Substitutions in a nanobody modelled against a TfoX N-terminal domain-containing protein

The target was a TfoX N-terminal domain-containing protein from Acidobacteriota.

Target sequence: MLELTPQQVRVVEKLVEHGFQVVAFPLYASRVGVCKGECAALLEPVPGGGMRVLGEAFFLVAGNPSVRVKRGGRQVFVWKKEEVPVTPERERALAEFALELSAHLLAHA

Starting nanobody, numbered sequentially along the chain: DVQLVESGGGLVQAGGSLRVSCAASGRTSSINAIGWFRQAPGKEREFVAAIFWNVDVAYYADSVKGRFTISRDSAKNTVYLQMNSLKPEDTAVYYCAAIISSRSFSLRRPRGYLYWGQGTQVTVSS

Modelled complex:
Amino acid sequence: MLELTPQQVRVVEKLVEHGFQVVAFPLYASRVGVCKGECAALLEPVPGGGMRVLGEAFFLVAGNPSVRVKRGGRQVFVWKKEEVPVTPERERALAEFALELSAHLLAHA
Amino acid sequence: DVQLVESGGGLVQAGGSLRVSCAASGRTSSINAIGWFRQAPGKEREFVAAIFWNVDVAYYADSVKGRFTISRDSAKNTVYLQMNSLKPEDTAVYYCAAIISSRSFSLRRPRGYLYWGQGTQVTVSS
Repeated sequence: MLELTPQQVRVVEKLVEHGFQVVAFPLYASRVGVCKGECAALLEPVPGGGMRVLGEAFFLVAGNPSVRVKRGGRQVFVWKKEEVPVTPERERALAEFALELSAHLLAHA
Repeated sequence: DVQLVESGGGLVQAGGSLRVSCAASGRTSSINAIGWFRQAPGKEREFVAAIFWNVDVAYYADSVKGRFTISRDSAKNTVYLQMNSLKPEDTAVYYCAAIISSRSFSLRRPRGYLYWGQGTQVTVSS
């Protein structure tokens, strides 16, 4: 069970107010996951501060974290046997998600 | 569309322990968080603890940190508040409440919670 500080709770509260949802991912059950649309990220507490992104934002496939792989000269996001193509639109969505999330994390640090 | 039912309240001696439960039913997929609040006679309803519905993340009021533990059994859609080292000051009606994912979000304020249980009485004798 992860126990948050008042500052860290305020960060999560603000994200939810701006349309993010709090989610759990099975391999990261003690990490706060956040998602919006088909994009997600994991957050970790900053000692003496707010929250920061653990690693990079990722695209959701069937609601699960995906990895980017190359298939026959193009890229796909894949989770198990499920995949979707990497498209300019999906790349843009992921970049916009990461920027918006970072802005909120900085504003409420 | 979400119903909350508290149980497990009672009379206990100071220093004792008690566990209260909050069973959720209805549209439980819409729940973002469950909070516990308490209200003593003549006082305002005060925040005790909250837990996110889908992640193992909790937050506690300073007055209960280290003594109370909030937990969840997802299979039963039930949230628990384990209260240890109870004091007469903990005497109150304990309410559980739910934050719904489509609403403005505040864990610590009653205004953030759309659905409320009827409450369960906890009495701590000295």

All structures were computed, and every binding outcome is a prediction from a modelled interface rather than a measurement.

The first design combined F105M and L107F in CDR3. The binder's Phe105 had rested against target Glu13 and Val16, while Leu107 touched target Val9 and hydrogen-bonded to Glu13 through its backbone. The predicted consequence was weaker binding, so the starting sequence remained the parent. Phe107 kept the leucine's contacts, but Met105 lost Glu13, suggesting that a flexible chain covered this helix less well than a ring.

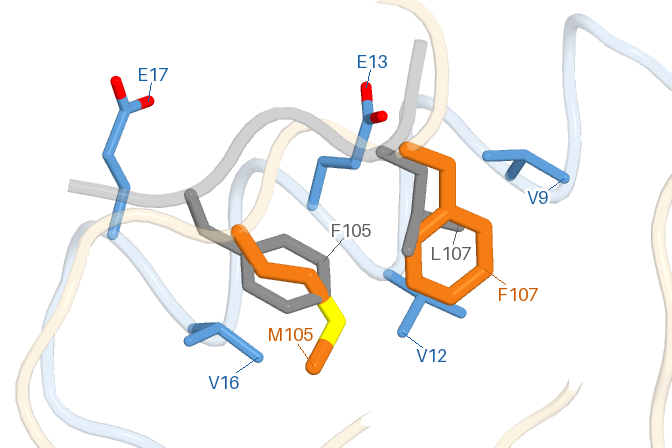
F105M and L107F near target Val9, Glu13 and Val16, with old side chains gray, new ones orange and target residues blue. The close-ups each come from a single predicted structure, whose polar contacts are dashed; the text goes by what most predictions agree on, which may be fewer bonds.

N32Y replaced a CDR1 asparagine that only grazed target Val22. The variant was expected to bind about as well as the parent and was not kept. Tyr32 reached target Val16, but this added contact brought no evident benefit.

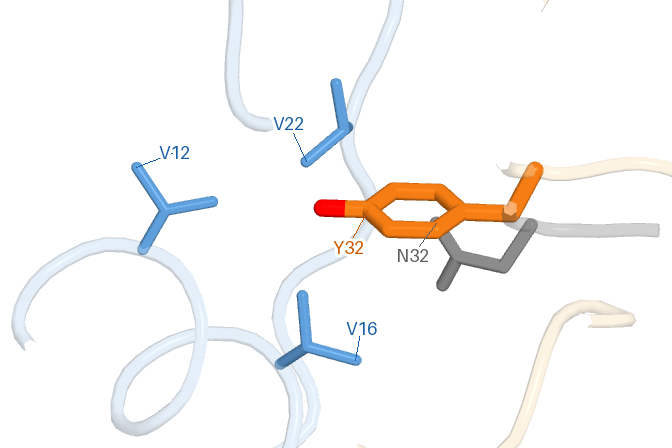
N32Y with target Val12, Val16 and Val22.

D56W and L107P came next. In CDR2, Asp56 had touched target Met1 and formed a backbone hydrogen bond with target Leu2, while Leu107 met the helix at Val9 and Glu13. With both substitutions, the parent was predicted to be by far the better binder. No reliable complex emerged. Proline cannot donate a backbone hydrogen bond and tryptophan is bulky, so either could have been responsible.

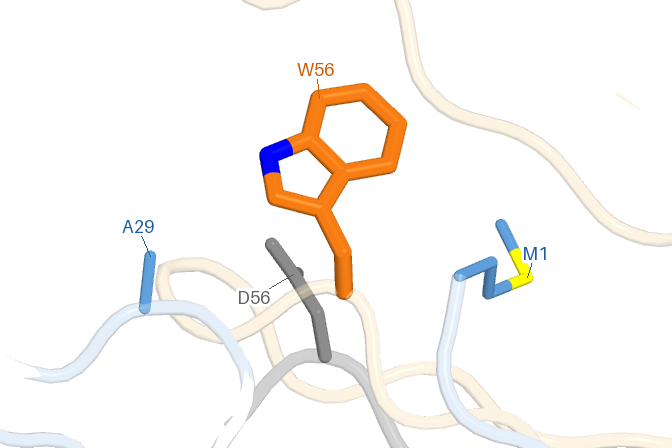
D56W with target Met1 and Ala29.

V55A shortened a CDR2 side chain that lay against target Ala24. It greatly improved predicted binding, and this design became the parent. Ala55 contacted target Val22, Val23 and Ala24, and the neighbouring Asn54 gained a backbone hydrogen bond with Ala24. In CDR3, Ser102 reached target Val16 and the Phe105 backbone bonded to target Glu17. The smaller side chain probably let CDR2 settle closer to the target strand.

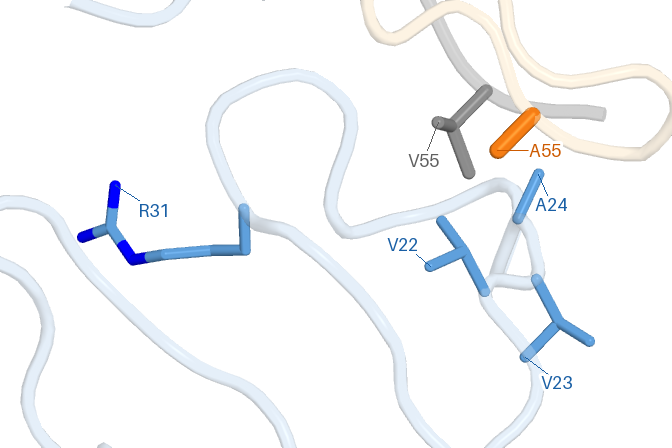
V55A with target Val22, Val23, Ala24 and Arg31.

S102W and S106H altered two CDR3 serines, the first touching target Val16 and the second skimming Glu13. The modelled effect on target engagement was a large reduction. Trp102 lay against target Gln21 and Val22 instead, His106 stayed peripheral, and the Asn54 bond to target Ala24 disappeared. The large indole may have disturbed the seating of CDR2.

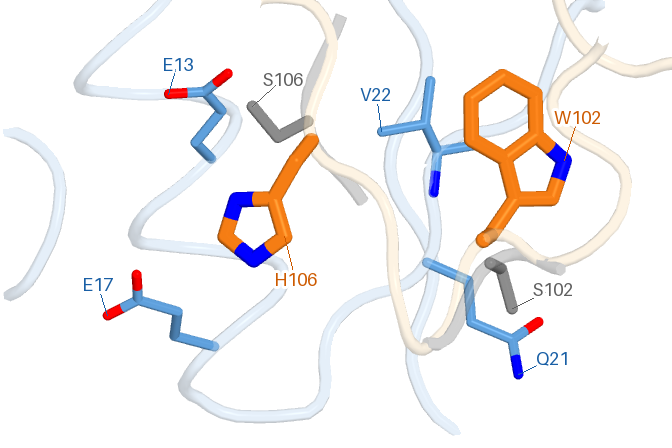
S102W and S106H with target Glu13, Glu17, Gln21 and Val22, the old binder laid onto the new pose.

A55Y and S102Y placed tyrosines where Ala55 had met target Val22 to Ala24 and Ser102 had met Val16. The predicted consequence was much weaker binding. The model could not place the binder with confidence, consistent with too little room for a ring at one or both sites.

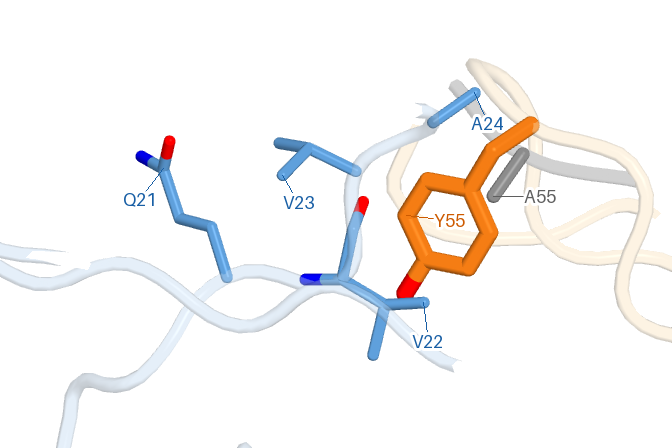
A55Y with target Gln21 to Ala24, the variant laid onto the parent's pose.

A58V enlarged a CDR2 residue whose backbone hydrogen-bonded with target Leu2 and Leu4. The variant was predicted to bind about as avidly as the parent, which was retained. Val58 preserved those bonds and added contact with target Met1 and Glu3. Losses elsewhere, including Ile51 against Met1 and Leu107 against Val9, may have offset the gain.

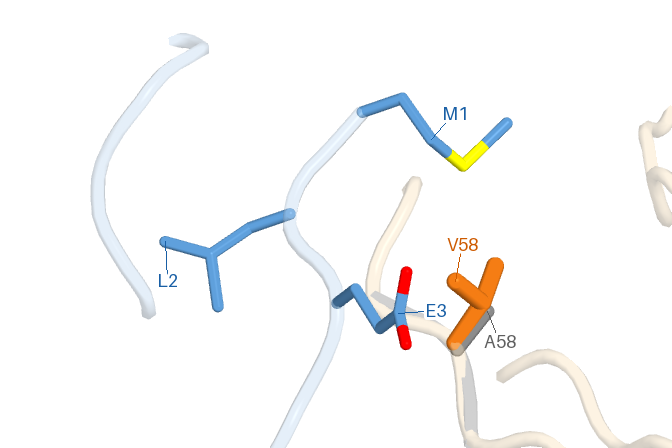
A58V with target Met1, Leu2 and Glu3.

N54V and F105W were made together. Asn54 had supplied the backbone bond to target Ala24, and Phe105 had covered target Glu13, Val16 and Glu17. The parent was expected to outperform this design. The binder shifted: Val54 touched Ala24 without the bond, Ala55 lost Val23 and Ala24, and Trp105 left Glu17 while reaching target Val12 and Val22. The larger ring may have gained its contacts at the expense of CDR2.

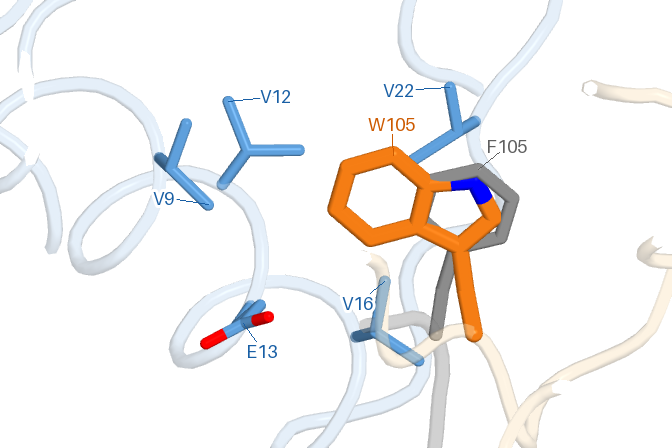
F105W with target Val9, Val12, Glu13, Val16 and Val22, the old binder laid onto the new pose.

V57Y and S104Q changed Val57, which nestled against target Leu4 and Val32, and Ser104, which brushed target Glu17. The pair greatly weakened predicted binding. Tyr57 spread to target Leu2, Arg31 and Pro45, while Gln104 remained marginal. Asn54 lost its Ala24 bond and Tyr59 lost target Leu4, suggesting that the added bulk pushed neighbouring residues out of place.

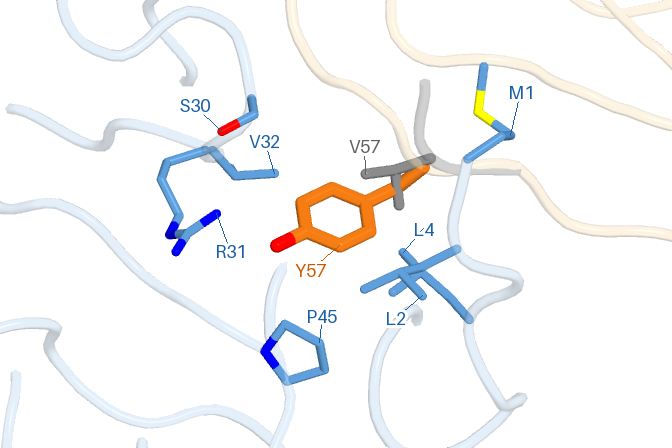
V57Y with target Leu2, Leu4, Arg31, Val32 and Pro45, the old binder laid onto the new pose.

S102P and S104G replaced the serines beside target Val16 and Glu17, respectively. Modelled target engagement was comparable to that of the parent, and neither was adopted. Pro102 kept the Val16 contact. The Gly104 backbone bonded to Glu17 while that of Phe105 ceased to, apparently an even exchange.

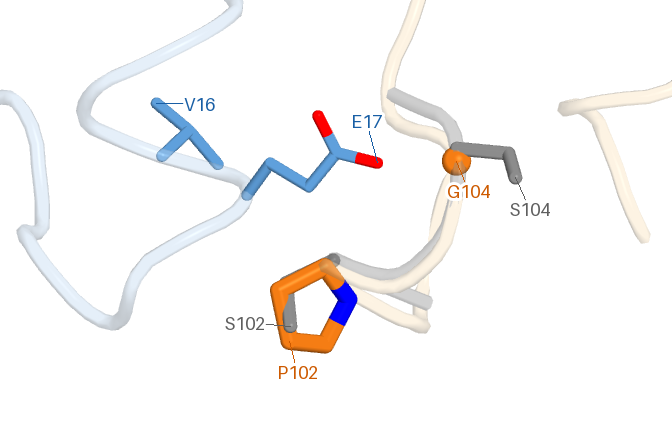
S102P and S104G with target Val16 and Glu17.

Y59S and F105N removed two aromatic rings. Tyr59 in CDR2 had spanned target Leu4, Thr5, Pro6 and Val9, and Phe105 had covered Glu13, Val16 and Glu17. The predicted consequence was a large loss of binding. No dependable pose was obtained, probably because small polar side chains could not replace the surface buried by the rings.

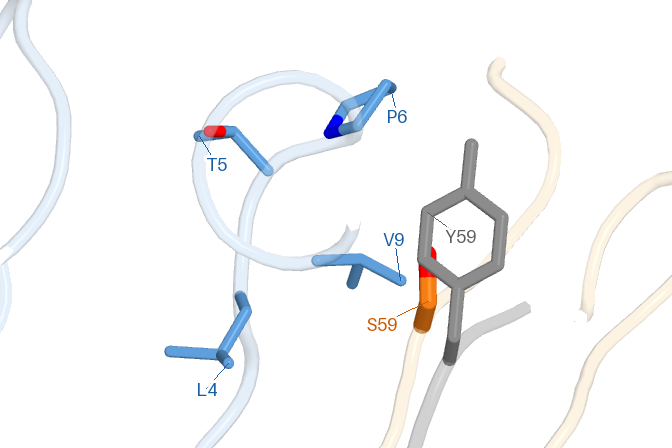
Y59S with target Leu4, Thr5, Pro6 and Val9.

A55V and V57I slightly enlarged the residues facing target Val22 to Ala24 and target Leu4 and Val32, respectively. The variant was predicted to bind far less avidly than the parent. Both residues kept their partners, but Asn54 lost its Ala24 bond and Tyr59 lost Leu4. Given the earlier V55A result, restoring valine probably accounted for at least part of the decline.

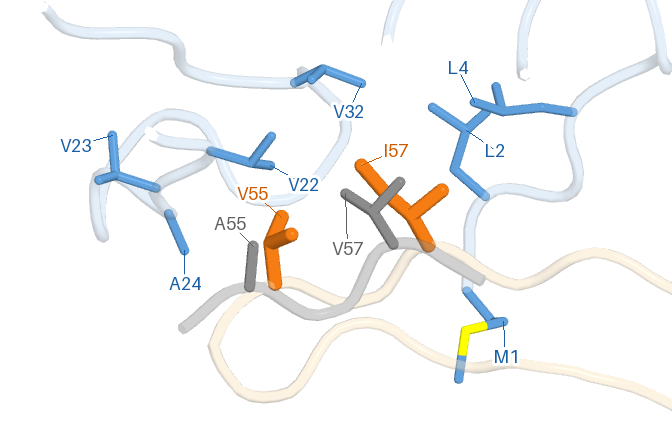
A55V and V57I with target Leu4, Val22, Val23, Ala24 and Val32.

N32I was paired with A58V. Asn32 had no stable target contact in the parent, and Ala58 made backbone bonds with target Leu2 and Leu4. This design was expected to outperform the parent and replaced it. Val58 again added target Met1 and Glu3, Ile32 lightly touched target Val16, and the binder's Phe52 gained Val16 as well. Because A58V alone had been neutral, the benefit probably came from Ile32 or the combination, perhaps through better packing around Phe52.

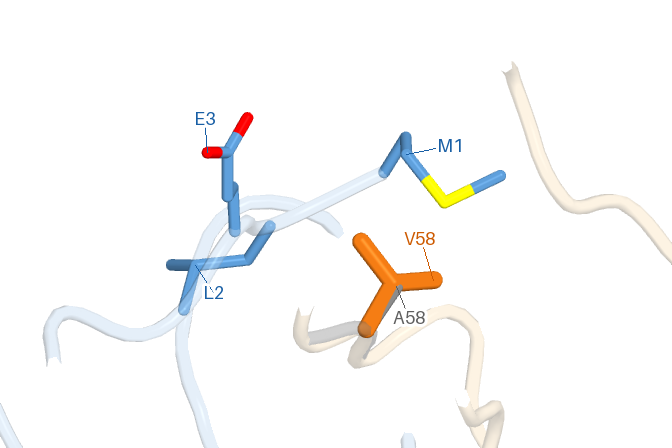
A58V with target Met1, Leu2 and Glu3.

D56T and F105W changed Asp56, beside target Met1 and Leu2, and Phe105, over target Glu13, Val16 and Glu17. Together they greatly weakened predicted binding. Thr56 added a backbone bond with target Ala29, and Trp105 again traded Glu17 for Val12 and Val22. Phe52 lost Val16 and Val57 lost Val22, so the indole may have competed with them for the same hydrophobic patch.

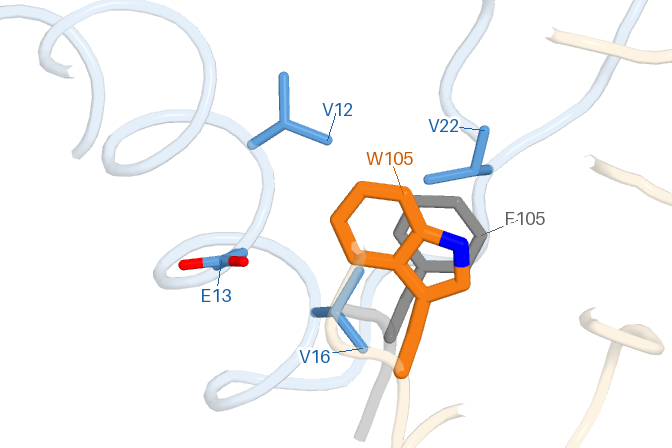
F105W with target Val12, Glu13, Val16 and Val22, the old binder laid onto the new pose.

S106K introduced a positive charge where serine had skimmed target Glu13. Modelled target engagement was reduced relative to the parent. Lys106 remained only loosely in touch with the glutamate, while Phe52 lost target Val16 and Phe105 lost Glu17. An exposed lysine may gain little from a nearby opposite charge, although the local contacts did not explain the decline.

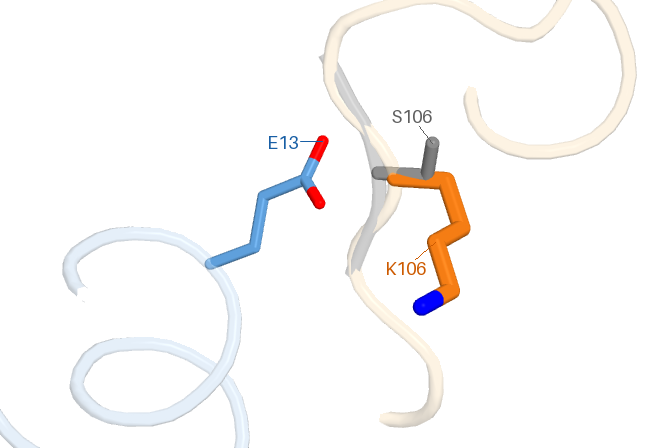
S106K with target Glu13.

N54L and Y59V replaced Asn54, by now only lightly touching target Val22 to Ala24, and Tyr59, which spanned target Leu4 to Pro6 and Val9. The predicted consequence was much weaker binding. Leu54 remained marginal, Val59 reached only Val9, and Ala55 lost Val22 and Ala24. Valine, although hydrophobic, was probably too short to stand in for the ring.

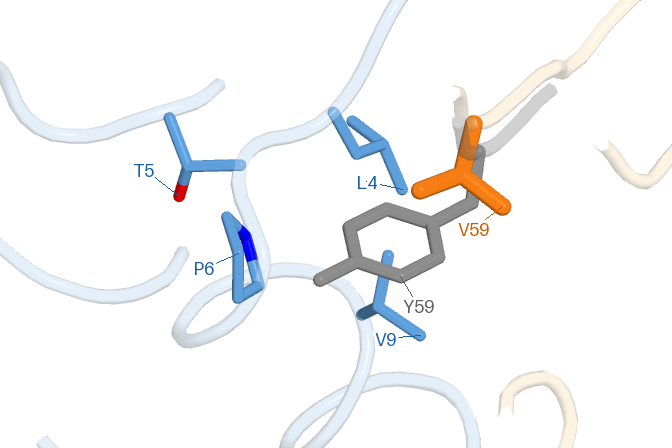
Y59V with target Leu4, Thr5, Pro6 and Val9.

I51T and Y59Q altered Ile51, which had no persistent target contact in this parent, and the same tyrosine. The variant was expected to bind far less avidly than the parent. Thr51 made no lasting contact, and Gln59 retained only target Val9. The missing ring was again a plausible cause, though Thr51 could also have disturbed the binder's own packing.

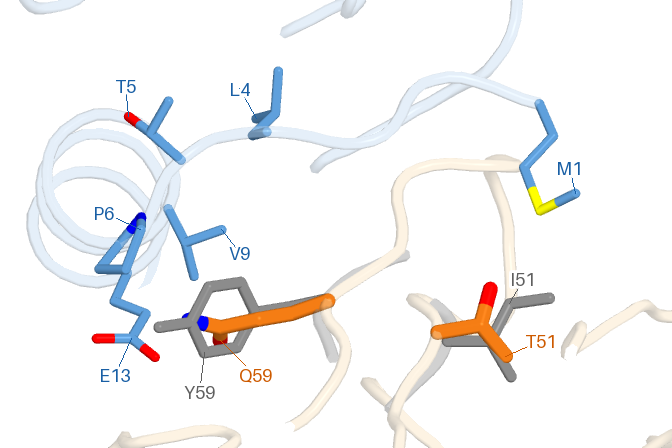
I51T and Y59Q with target Met1, Leu4, Thr5, Pro6, Val9 and Glu13.

A55S and V57I modified Ala55, against target Val22 to Ala24, and Val57, against target Leu4, Val22 and Val32. The parent was predicted to remain much the better binder. The pose changed, with Ser55 moving to target Ala29 and Ser30, Ile57 to Leu2, Leu4, Ser30 and Arg31, and Phe52 leaving Val12, Val16 and Val22. This close-fitting region apparently could not accept the hydroxyl, the extra carbon or both.

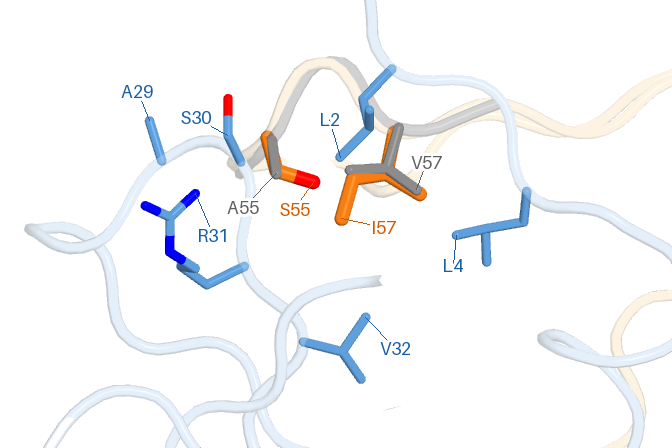
A55S and V57I with target Leu2, Leu4 and Ala29 to Val32, the old binder laid onto the new pose.

S102P was combined with G112S in CDR3. Ser102 had touched target Val16, whereas Gly112 had no regular target contact. The pair improved predicted binding and was kept. Pro102 stayed against Val16 and Ser112 remained off the interface, while Phe105 regained its backbone bond to target Glu17 and Leu107 returned to Val9. Both substitutions restrict backbone freedom and may have steadied the loop, but neither was tested alone.

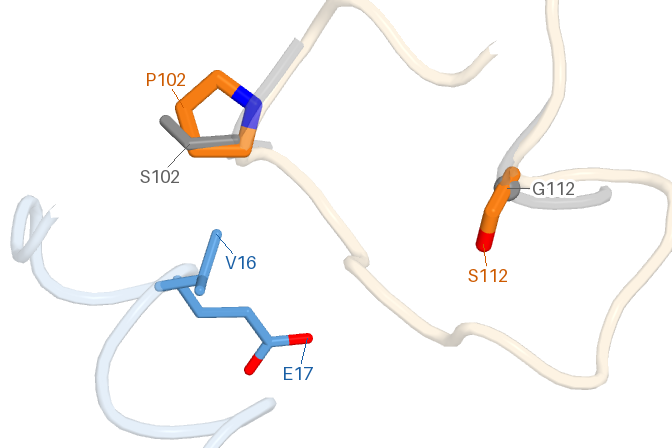
S102P and G112S with target Val16 and Glu17.

This last design was the best overall. It carried N32I, V55A, A58V, S102P and G112S, had a confidently modelled interface, and was predicted to bind far better than the starting nanobody.

Final sequence: DVQLVESGGGLVQAGGSLRVSCAASGRTSSIIAIGWFRQAPGKEREFVAAIFWNADVVYYADSVKGRFTISRDSAKNTVYLQMNSLKPEDTAVYYCAAIISPRSFSLRRPRSYLYWGQGTQVTVSS

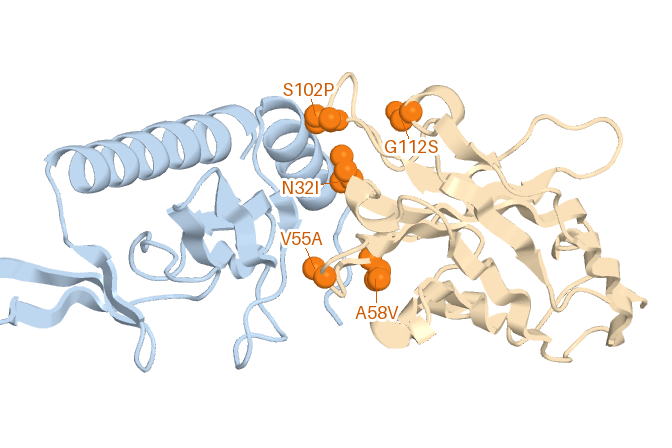
The final complex, with the target pale blue, the binder pale orange and side chains that differ from the start as orange spheres.

The predictions favored a binder whose CDR2 lay close to the target, with the backbones of Asp56 and Val58 bonded to target Leu2 and Leu4, and that of Asn54 to Ala24. The clearest preference was for alanine over valine at binder position 55, facing target Val22 to Ala24. The best designs also kept Val57 against target Leu4 and Val32, the Tyr59 ring over Leu4, Pro6 and Val9, and Phe52 on the hydrophobic patch of Val12, Val16 and Val22.

Along the target helix, the models favored Phe105 over Glu13, Val16 and Glu17, Leu107 beside Val9, and a compact serine or proline at position 102. Ile32, Val58, Pro102 and Ser112 were predicted to help as pairs, without proven individual benefit. Lysine at 106 was disfavored, as were all designs that enlarged positions 55 or 57, put an aromatic ring at 102, or replaced Tyr59 or Phe105, although those changes always came with a second substitution. Overall, the predictions favored a close fit that preserved backbone hydrogen bonds over larger side chains that reached more of the target.